Student: The patch of the target that this antibody covers is mostly helix, lined with charged and polar side chains, beside a loop and strands that add a few greasy ones. The target is a Dabb family protein from Stappia. Here are the sequences, numbered straight along each chain.

Target: MYTHIVLLQLSGLDADFHSKTEALISELKEELPFVRSYAFVRNEARRSSGYDWAILSSFDTAADHERYQASRMHRRIQDFMERYIDGLIVCDAATAPAP

Starting heavy and light chains: VH: QVQLVQSGAEVKKPGSSVKVSCKASGGSFFWYAVGWVRQAPGQGLEWVGSVRAVYRETNYARKFQGRVTITADKSSNIAYMELTSLRFEDTAVYYCARINVNFTPGGASITSAEEVVWGQGTTVTVSS VL: QSALTQPPSASGSPGQSVTISCTGTYNDVGNLKSVSWYQQHAGKVPKLMIFEVSKRPSGVPDRFSGSKSGNTASLTVSGLQAEDEADYYCSSLDAKTRLMVFGGGTKLTVL

The two are predicted to dock like this:
Amino acid sequence: MYTHIVLLQLSGLDADFHSKTEALISELKEELPFVRSYAFVRNEARRSSGYDWAILSSFDTAADHERYQASRMHRRIQDFMERYIDGLIVCDAATAPAP
Amino acid sequence: QVQLVQSGAEVKKPGSSVKVSCKASGGSFFWYAVGWVRQAPGQGLEWVGSVRAVYRETNYARKFQGRVTITADKSSNIAYMELTSLRFEDTAVYYCARINVNFTPGGASITSAEEVVWGQGTTVTVSS
Amino acid sequence: QSALTQPPSASGSPGQSVTISCTGTYNDVGNLKSVSWYQQHAGKVPKLMIFEVSKRPSGVPDRFSGSKSGNTASLTVSGLQAEDEADYYCSSLDAKTRLMVFGGGTKLTVL
């Protein structure tokens, strides 16, 4: 399994930001069925350093992650998120599946 | 199409500073590396450094560490390179470039040729 | 610095093939995964000819090809034409330092 985590500092969120984000994730899951999981969540950690939001995603392989990174859906998510992003940190790692 | 337009030529005295701008139109810098490359008269290409706005990450070549500041302004879509304590050997054409760089477990690469765009260059002359 | 070493010049006659080498230094041995090649005509901005060792951008003729063996990357220009006379630079992107490095350049002369 390959895990892709994006920690986000966001600002200027408008009233329909969350509904638009969930709509894009729904489209992502339909267009890219090889993506194992993909979620946009609030970071509940007290030690977040202002990275209060996250994308948590997983793929069967690193190659599937690269397919996602090259996809039109990834570009669409980037274009939508850009105006809200103050900062971004990425963690990409091979992980063992849960037992 | 993305175009990069740089500020005009500059003539500076030794010990002074220069700040070169690079404005993107038809696209943004945010998801890309913006690199700066210089070329002294009759010489080769030399990497100065880069900024990646989304990650708030700058990387400067060792030769320029402490004298260069590279920034990108998200709202204006303008990148800047400021070089201080100018010397005669800093006389060069300074290019900005927008580069799509992918960092994966397999390494780092330029991932799309159509997303490598060069500015026209800015001549900086250091003269007394 | 000489992190990437290129011959200062190369030459060939029209229709021939010319190969330009790009060798990593001691500190860059065997790690040329992100090699690009740039063409620069006099007074012009550099143009990307090859990326990711061997991939060719749209609009670049297929007579330009790239390869790698060990710590040496190569640009081959086959069917040499007068317009190929230019300076050629290799570059590599170091994933650890996130710094780009250029070779010293090769002046290609068409005889």
């Amino acid at each position: 399994m390959y895990t892709h985590i994006v920690l986000l500092q966001l600002s200027g969120l408008d009233a329909d930001f969350h509904s638009k984000t969930e709509a894009l994730i729904s489209e992502l899951k339909e267009e890219l069925p090889f993506v194992r999981s993909y979620a946009f969540v609030r970071n509940e950690a007290r030690r977040s350093s202002g990275y209060d939001w996250a994308i948590l995603s997983s793929f069967d392989t690193a190659a599937d992650h690269e397919r996602y990174q090259a996809s039109r859906m990834h570009r669409r998510i980037q274009d939508f998120m850009e105006r809200y992003i103050d900062g971004l940190i990425v963690c990409d790692a091979a992980t063992a599946p849960a037992p | 199409q993305v175009q990069l337009v740089q500020s005009g030529a500059e003539v500076k005295k030794p010990g002074s500073s220069v700040k070169v701008s690079c404005k993107a139109s038809g696209g943004s810098f945010f998801w890309y590396a913006v690199g700066w490359v210089r070329q002294a008269p009759g010489q080769g290409l030399e990497w100065v450094g880069s900024v990646r706005a989304v990650y708030r990450e700058t990387n400067y070549a060792r030769k320029f560490q402490g004298r260069v500041t590279i920034t990108a302004d998200k709202s204006s879509n303008i990148a800047y390179m400021e070089l201080t304590s100018l010397r005669f050997e800093d006389t060069a054409v300074y290019y900005c470039a927008r580069i799509n760089v992918n960092f994966t477990p397999g390494g780092a690469s330029i991932t799309s040729a159509e997303e490598v765009v060069w500015g026209q260059g800015t001549t900086v002359t250091v003269s007394s | 610095q000489s992190a990437l070493t290129q011959p200062p010049s190369a030459s060939g006659s029209p229709g021939q093939s010319v190969t330009i080498s790009c060798t990593g230094t001691y500190n860059d041995v065997g790690n040329l995964k992100s090699v690009s090649w740039y063409q620069q005509h006099a007074g012009k901005v550099p143009k990307l000819m090859i990326f990711e060792v061997s991939k060719r951008p749209s609009g670049v003729p297929d007579r330009f090809s790239g390869s790698k063996s060990g710590n040496t990357a190569s640009l081959t220009v086959s069917g040499l034409q007068a317009e190929d006379e230019a300076d050629y630079y290799c570059s590599s992107l170091d994933a650890k330092t996130r710094l780009m490095v250029f070779g010293g350049g090769t002046k290609l002369t068409v005889l």

Tutor: Keep in mind that nothing here is measured: the structures are modelled, and the effect of each sequence change is inferred from how a structure prediction model rates the interface.

Student: Take W31F, N100Y and T111I together, all heavy-chain. Trp31, in the first CDR loop, packs on the target's Gln78, Glu82, Ile85 and Leu88 and hydrogen-bonds to the backbone of Gln78. Asn100 and Thr111, in the third loop, have no steady contact. Is this variant deleterious to binding?

Tutor: No, it is predicted to be advantageous, by a plain margin, and it becomes the parent. Phe31 keeps its packing on Gln78, Glu82 and Ile85 but loses the hydrogen bond. Tyr100 now hydrogen-bonds to His74 and Gln78 and packs on Arg75 and Gln78, while Ile111 packs on Ala70. The likely reason is that two idle positions now make contact, though the three edits can't be separated here.

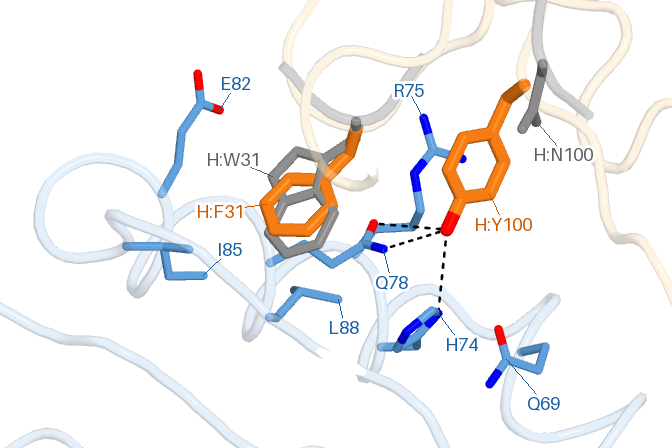
Heavy-chain W31F and N100Y, old side chains gray and new ones orange, with target residues Gln69, His74, Arg75, Gln78, Glu82, Ile85 and Leu88 in blue. Throughout, dashed lines are the polar contacts of just the one model drawn; a bond that most other predictions lack is treated as absent in the text.

Student: On that parent, consider heavy-chain S28K, F31Y and Y100N. Ser28 hydrogen-bonds to Glu82, and Phe31 and Tyr100 make the contacts you just described. Would this strengthen how the binder grips the target?

Tutor: No, the predicted grip is plainly weaker, so the parent stays. Lys28 forms a salt bridge with Glu82, and Tyr31 hydrogen-bonds to the backbone of Gln78 while packing on Gln78 and Glu82, but no longer on Ile85. Asn100 has no steady contact, and Ile111 lets go of Ala70. Asn is smaller and lacks an aromatic ring, which may explain the loss at 100, but the edits came together.

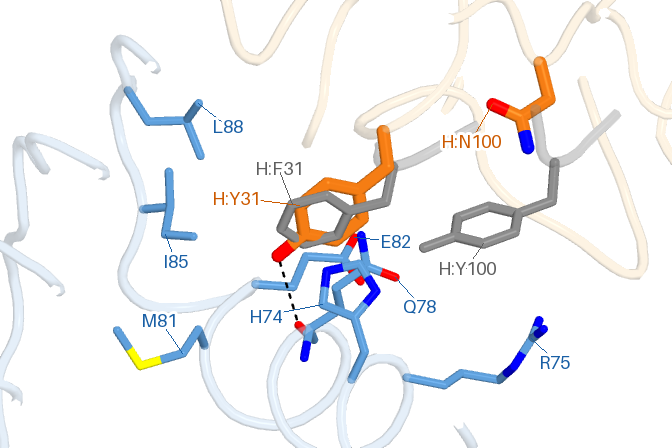
Heavy-chain F31Y and Y100N, with target residues His74, Arg75, Gln78, Met81, Glu82, Ile85 and Leu88.

Student: Now a single edit, heavy-chain V54Y. Val54 sits in the second CDR loop and packs on the target's Leu88. Does the edit reduce how well the binder holds on?

Tutor: Yes, the predicted hold drops by a large margin, and the parent stays. The model doesn't place Tyr54 reliably, so there are no new contacts to read. Perhaps the small, greasy Val suits Leu88 better than a bulkier side chain with a polar hydroxyl.

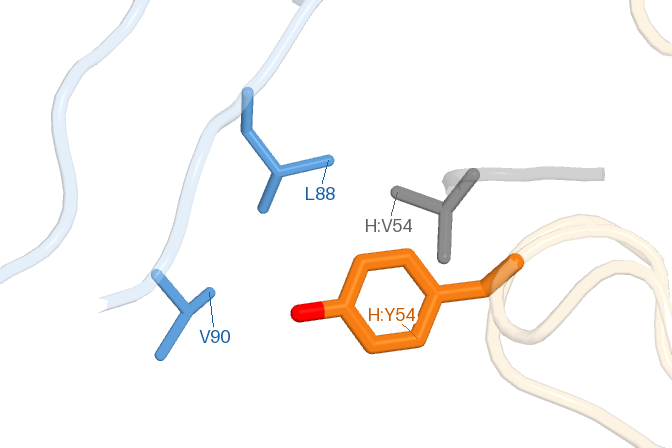
Heavy-chain V54Y, with target residues Leu88 and Val90.

Student: Next, heavy-chain F30M, Y32R and Y100K. In the parent, Phe30 packs on Glu82 and Ile85, Tyr32 hydrogen-bonds to Arg75, and Tyr100 contacts His74, Arg75 and Gln78. Could this variant boost binding?

Tutor: No, it is predicted to weaken binding, and by a lot; the parent is unchanged. Met30 still packs on Glu82 and Ile85. Arg32 only grazes Gln78 and Asp79, and Lys100 makes just slight contact with Arg75 and Gln78. Losing two aromatic side chains near Arg75 may be the cost, though the variant doesn't say which matters more.

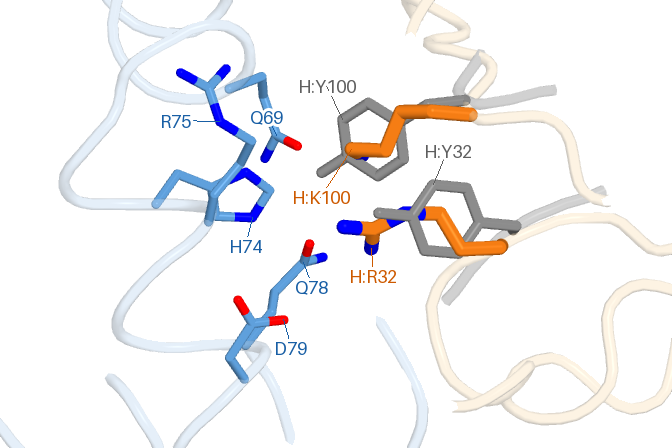
Heavy-chain Y32R and Y100K, with target residues Gln69, His74, Arg75, Gln78 and Asp79.

Student: What about heavy-chain F30I, R56N and I99L with light-chain V35L? Phe30 packs on Glu82 and Ile85, and Arg56 hydrogen-bonds to the backbone of Asp86. Heavy-chain Ile99 and light-chain Val35 have no steady contact. Will the binder engage the target more strongly?

Tutor: No, far less strongly, by the prediction, and the parent stays. Ile30 packs on Glu82 but not Ile85, and Asn56 touches nothing steadily. Leu99 and light-chain Leu35 remain out of contact. Nearby, heavy-chain Lys74 loses its contacts with Glu82. Asn is shorter than Arg and uncharged, which may explain the lost bond at 56; how much each edit costs is unclear.

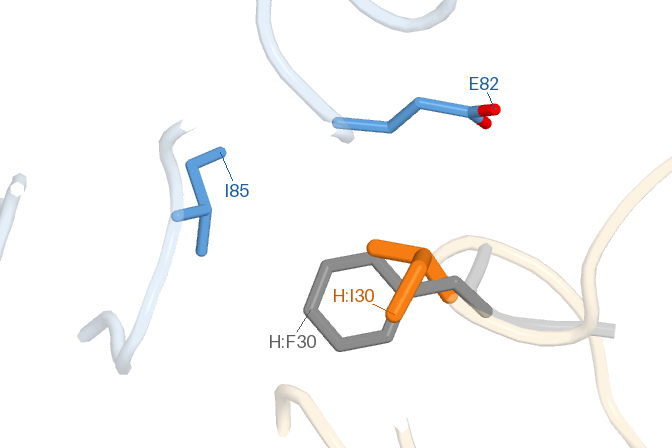
Heavy-chain F30I, with target residues Glu82 and Ile85.

Student: Suppose only heavy-chain F31W is made, putting Trp back where Phe31 packs on Gln78, Glu82 and Ile85. Is it deleterious?

Tutor: No, it is predicted to be neutral, so the parent stays. Trp31 regains the hydrogen bond to the backbone of Gln78 and packs on Gln78, Ile85 and Leu88, but not Glu82. Tyr100 loses its hydrogen bond to His74. Either large aromatic seems to serve here, which suggests that W31F wasn't what made the first variant better.

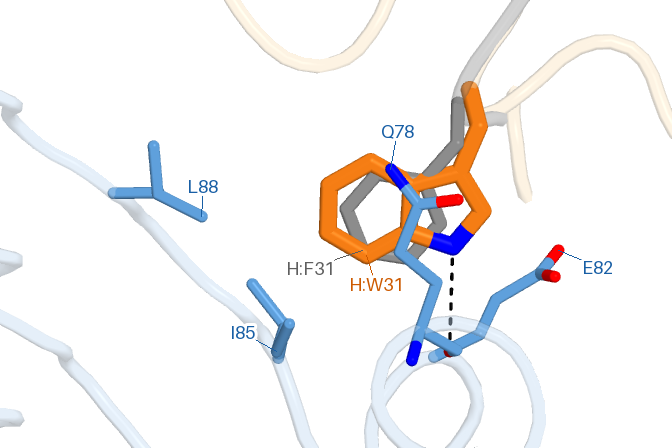
Heavy-chain F31W, with target residues Gln78, Glu82, Ile85 and Leu88.

Student: Then heavy-chain F30H, alone. Phe30 packs on Glu82 and Ile85. Would His strengthen the grip?

Tutor: No, it weakens the predicted grip greatly, and the parent is kept. His30 still packs on Glu82 but loses Ile85. Lys74 swaps its Glu82 contacts for a salt bridge with Asp86. His is more polar than Phe, so it probably suits greasy Ile85 less well.

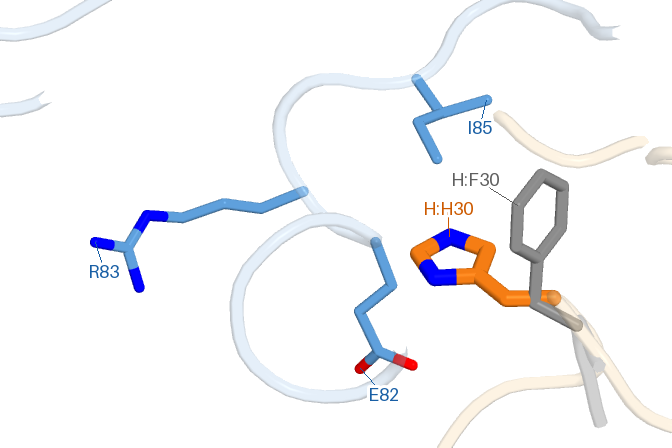
Heavy-chain F30H, with target residues Glu82, Arg83 and Ile85.

Student: Here are four heavy-chain edits: S28H, F31N, V54Q and E115W. Ser28 hydrogen-bonds to Glu82, Phe31 packs on Gln78, Glu82 and Ile85, Val54 packs on Leu88, and Glu115, in the third loop, forms a salt bridge with Arg75. Does this reduce the hold?

Tutor: Yes, the hold is much reduced in the prediction, and the parent stands. None of the four new side chains is placed reliably. The variant gives up two greasy contacts and a negative charge facing Arg75, any of which could contribute.

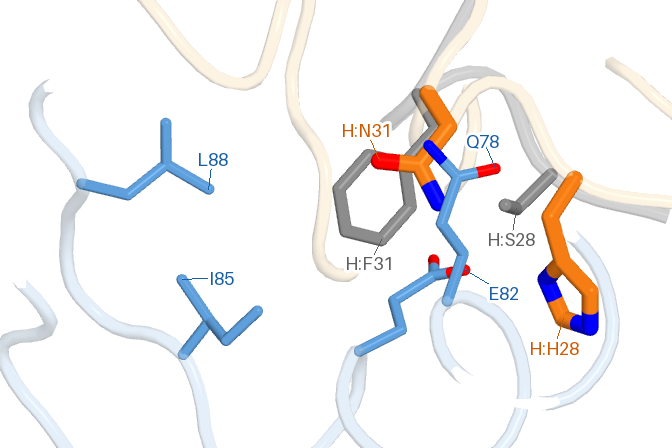
Heavy-chain S28H and F31N, the variant laid onto the earlier design's pose, with target residues Gln78, Glu82, Ile85 and Leu88.

Student: And heavy-chain F31R, Y100R and N102K? Phe31 and Tyr100 make their usual contacts, while Asn102, in the third loop, only brushes Glu66 and Gln69. Could this boost binding?

Tutor: No, the prediction is for much weaker binding, so the parent stays. The model settles on no dependable position for any of the three. Two aromatics give way to positive charges on a surface that already carries Arg75, a plausible but unproven cause.

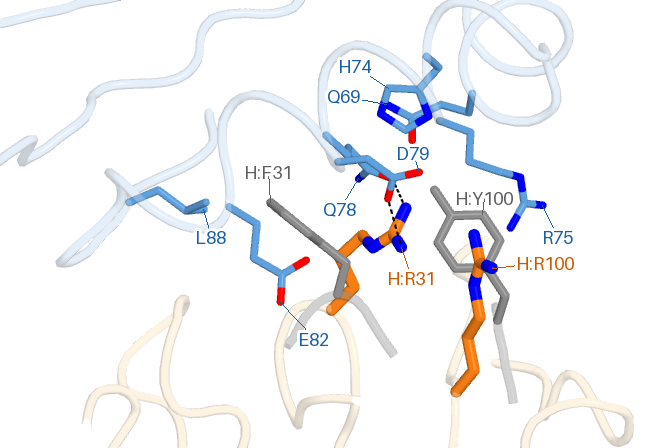
Heavy-chain F31R and Y100R, with target residues Gln69, His74, Arg75, Gln78, Asp79, Glu82 and Leu88.

Student: Try position 102 by itself: heavy-chain N102L, replacing the Asn that only brushes Glu66 and Gln69. Will the binder engage more strongly?

Tutor: Yes, plainly more strongly, by the prediction, and this variant becomes the parent. Leu102 packs on Gln69. A larger, nonpolar side chain probably packs better there than Asn, and as a single edit it earns the credit.

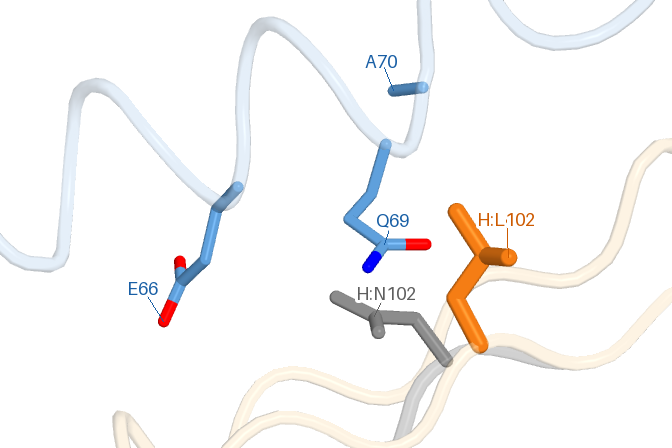
Heavy-chain N102L, with target residues Glu66, Gln69 and Ala70.

Student: With Leu102 in place, consider heavy-chain T104L. Thr104, in the same loop, hydrogen-bonds to Glu66 and packs on it. Is the edit deleterious?

Tutor: No, it is predicted to be neutral, and the parent stays. Leu104 still packs on Glu66 but can't hydrogen-bond through its side chain. The kept packing may offset the lost bond.

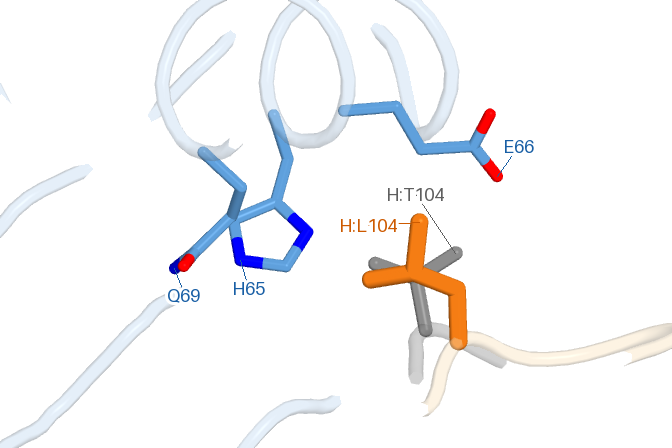
Heavy-chain T104L, with target residues His65, Glu66 and Gln69.

Student: Now heavy-chain S28R, F31K and R56S. Ser28 hydrogen-bonds to Glu82, Phe31 packs on Gln78, Glu82 and Ile85, and Arg56 hydrogen-bonds to the backbone of Asp86. Would this strengthen the grip?

Tutor: No, the predicted grip is far weaker, and the parent remains. The modelled binder also shifts to a different pose. There, Lys31 packs on Arg83 and forms a salt bridge with Asp86, while Arg28 and Ser56 have no steady contact. A charged Lys can't replace the greasy surface of Phe31, which may be part of the cause.

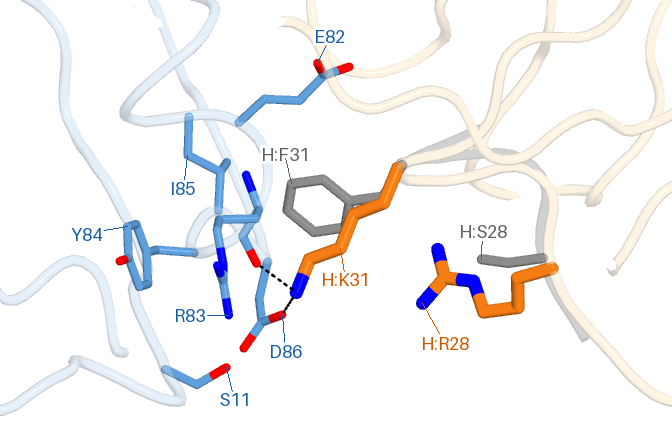
Heavy-chain S28R and F31K, the old binder laid onto the new pose, with target residues Ser11, Glu82, Arg83, Tyr84, Ile85 and Asp86.

Student: What of heavy-chain F31T, R56L and G107M? Phe31 and Arg56 have the contacts I just listed, and Gly107, in the third loop, has none that is steady. Does this reduce the hold?

Tutor: Yes, the hold is much reduced in the prediction, and the parent stays. None of the new side chains has a trustworthy position. Thr is small and not aromatic, so it may leave the Phe31 site poorly filled, but the other edits could matter too.

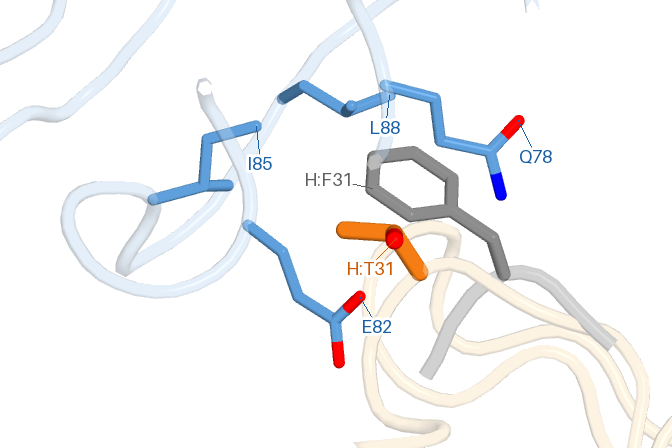
Heavy-chain F31T, with target residues Gln78, Glu82, Ile85 and Leu88.

Student: Next come heavy-chain A53L, I99K, F103W and S112R. Ala53 is in the second loop and the others are in the third; none of the old residues touches the target steadily. Could this boost binding?

Tutor: Yes, a boost is predicted, by a plain margin, and this variant becomes the parent. Only Arg112 gains direct contacts: hydrogen bonds to His74, Gln78 and the backbone of Gln69, and packing on Ala70 and Arg75, despite the like charge of Arg75. Ile111 now also packs on Glu66 and Gln69, while Tyr32 loses its bond to Arg75. Arg112's long, polar reach is the likeliest reason, but the other three edits aren't ruled out.

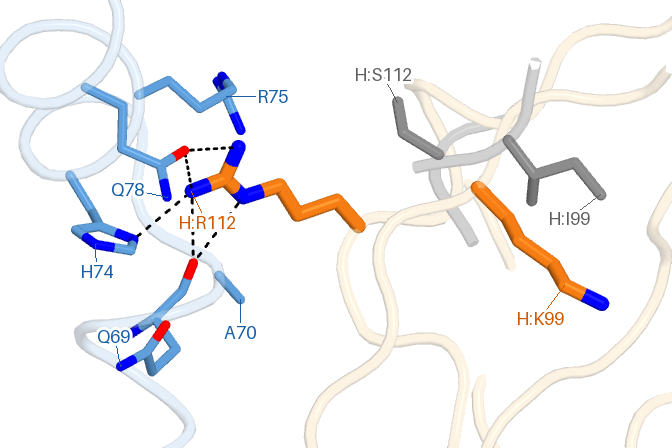
Heavy-chain I99K and S112R, with target residues Gln69, Ala70, His74, Arg75 and Gln78.

Student: On this parent, take heavy-chain F31Y, Y32L, Y55Q and E114L. Phe31 packs on Gln78, Glu82 and Ile85; Tyr32 only skims Arg75; Tyr55, in the second loop, packs on Leu88; Glu114 forms a salt bridge with Arg75. Will the binder engage more strongly?

Tutor: No, far less strongly, by the prediction, and the parent stays. No new side chain is placed with confidence. Leu114 can't pair with Arg75's charge, and Gln55 is more polar than Tyr beside Leu88; either could hurt.

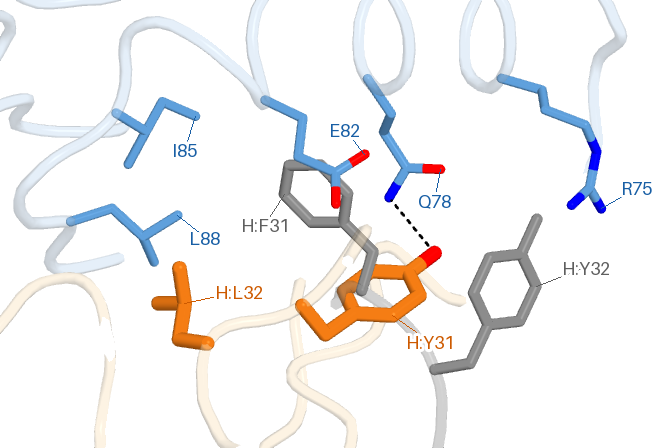
Heavy-chain F31Y and Y32L, with target residues Arg75, Gln78, Glu82, Ile85 and Leu88.

Student: Then heavy-chain F29L and R52I with light-chain L93I, all at CDR positions without steady target contact. Is this variant deleterious?

Tutor: No, it is predicted to be neutral, so the parent is kept. The new residues make no steady contact either. Glu115 stops packing on Arg75 and light-chain Lys33 loses its salt bridge with Glu66, yet binding is expected to hold level. Edits away from the interface often change little.

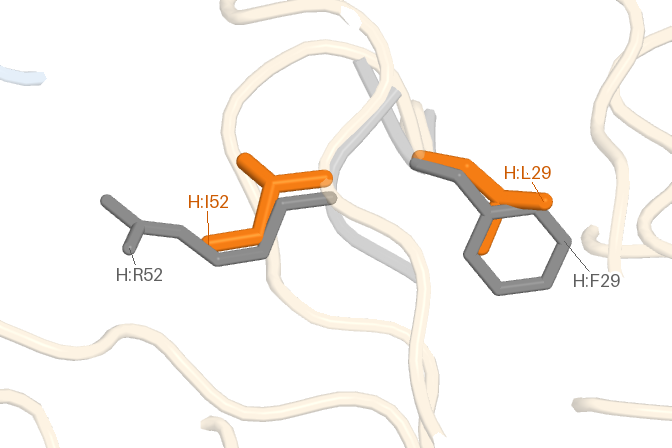
Heavy-chain F29L and R52I, with no target residue close enough to be drawn.

Student: So which design is best overall?

Tutor: The parent that gained Arg112. It carries W31F, A53L, I99K, N100Y, N102L, F103W, T111I and S112R, all heavy-chain, and is predicted to be far better than the start.

Final heavy and light chains: VH: QVQLVQSGAEVKKPGSSVKVSCKASGGSFFFYAVGWVRQAPGQGLEWVGSVRLVYRETNYARKFQGRVTITADKSSNIAYMELTSLRFEDTAVYYCARKYVLWTPGGASIIRAEEVVWGQGTTVTVSS VL: QSALTQPPSASGSPGQSVTISCTGTYNDVGNLKSVSWYQQHAGKVPKLMIFEVSKRPSGVPDRFSGSKSGNTASLTVSGLQAEDEADYYCSSLDAKTRLMVFGGGTKLTVL

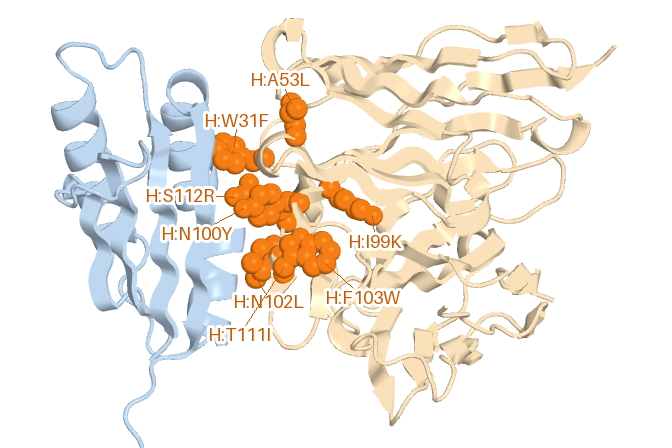
The whole final complex, target pale blue and binder pale orange, with the side chains that differ from the start as orange spheres.

Student: What does this target want from a binder?

Tutor: The predictions favor greasy heavy-chain side chains against Ile85 and Leu88. Position 30 wants Phe: His alone has a large predicted cost, and Met and Ile appear only in losing combinations. Position 31 accepts Phe or Trp, while every variant with Tyr, Asn, Arg, Lys or Thr there is predicted to do worse, always alongside other edits. Position 54 favors Val; Tyr alone fares badly in the prediction.

Along the helix, they favor Tyr at 100 to meet Gln69 and Gln78, Leu at 102 against Glu66 and Gln69, and probably Ile at 111 and Arg at 112. Position 104 tolerates Thr or Leu. Glu114 and Glu115 answer Arg75's charge, and both are best kept, since the variants that remove either one are predicted to do far worse, though never as single edits. Light-chain Lys33 and Lys55 pair with Glu66, but the Lys33 bridge seems dispensable.

What to avoid is putting polar or charged side chains at 30, 31 or 54, or trading Tyr100 for Asn, Lys or Arg. A new salt bridge doesn't guarantee a gain: Lys28 and Lys31 each form one in variants predicted to be worse.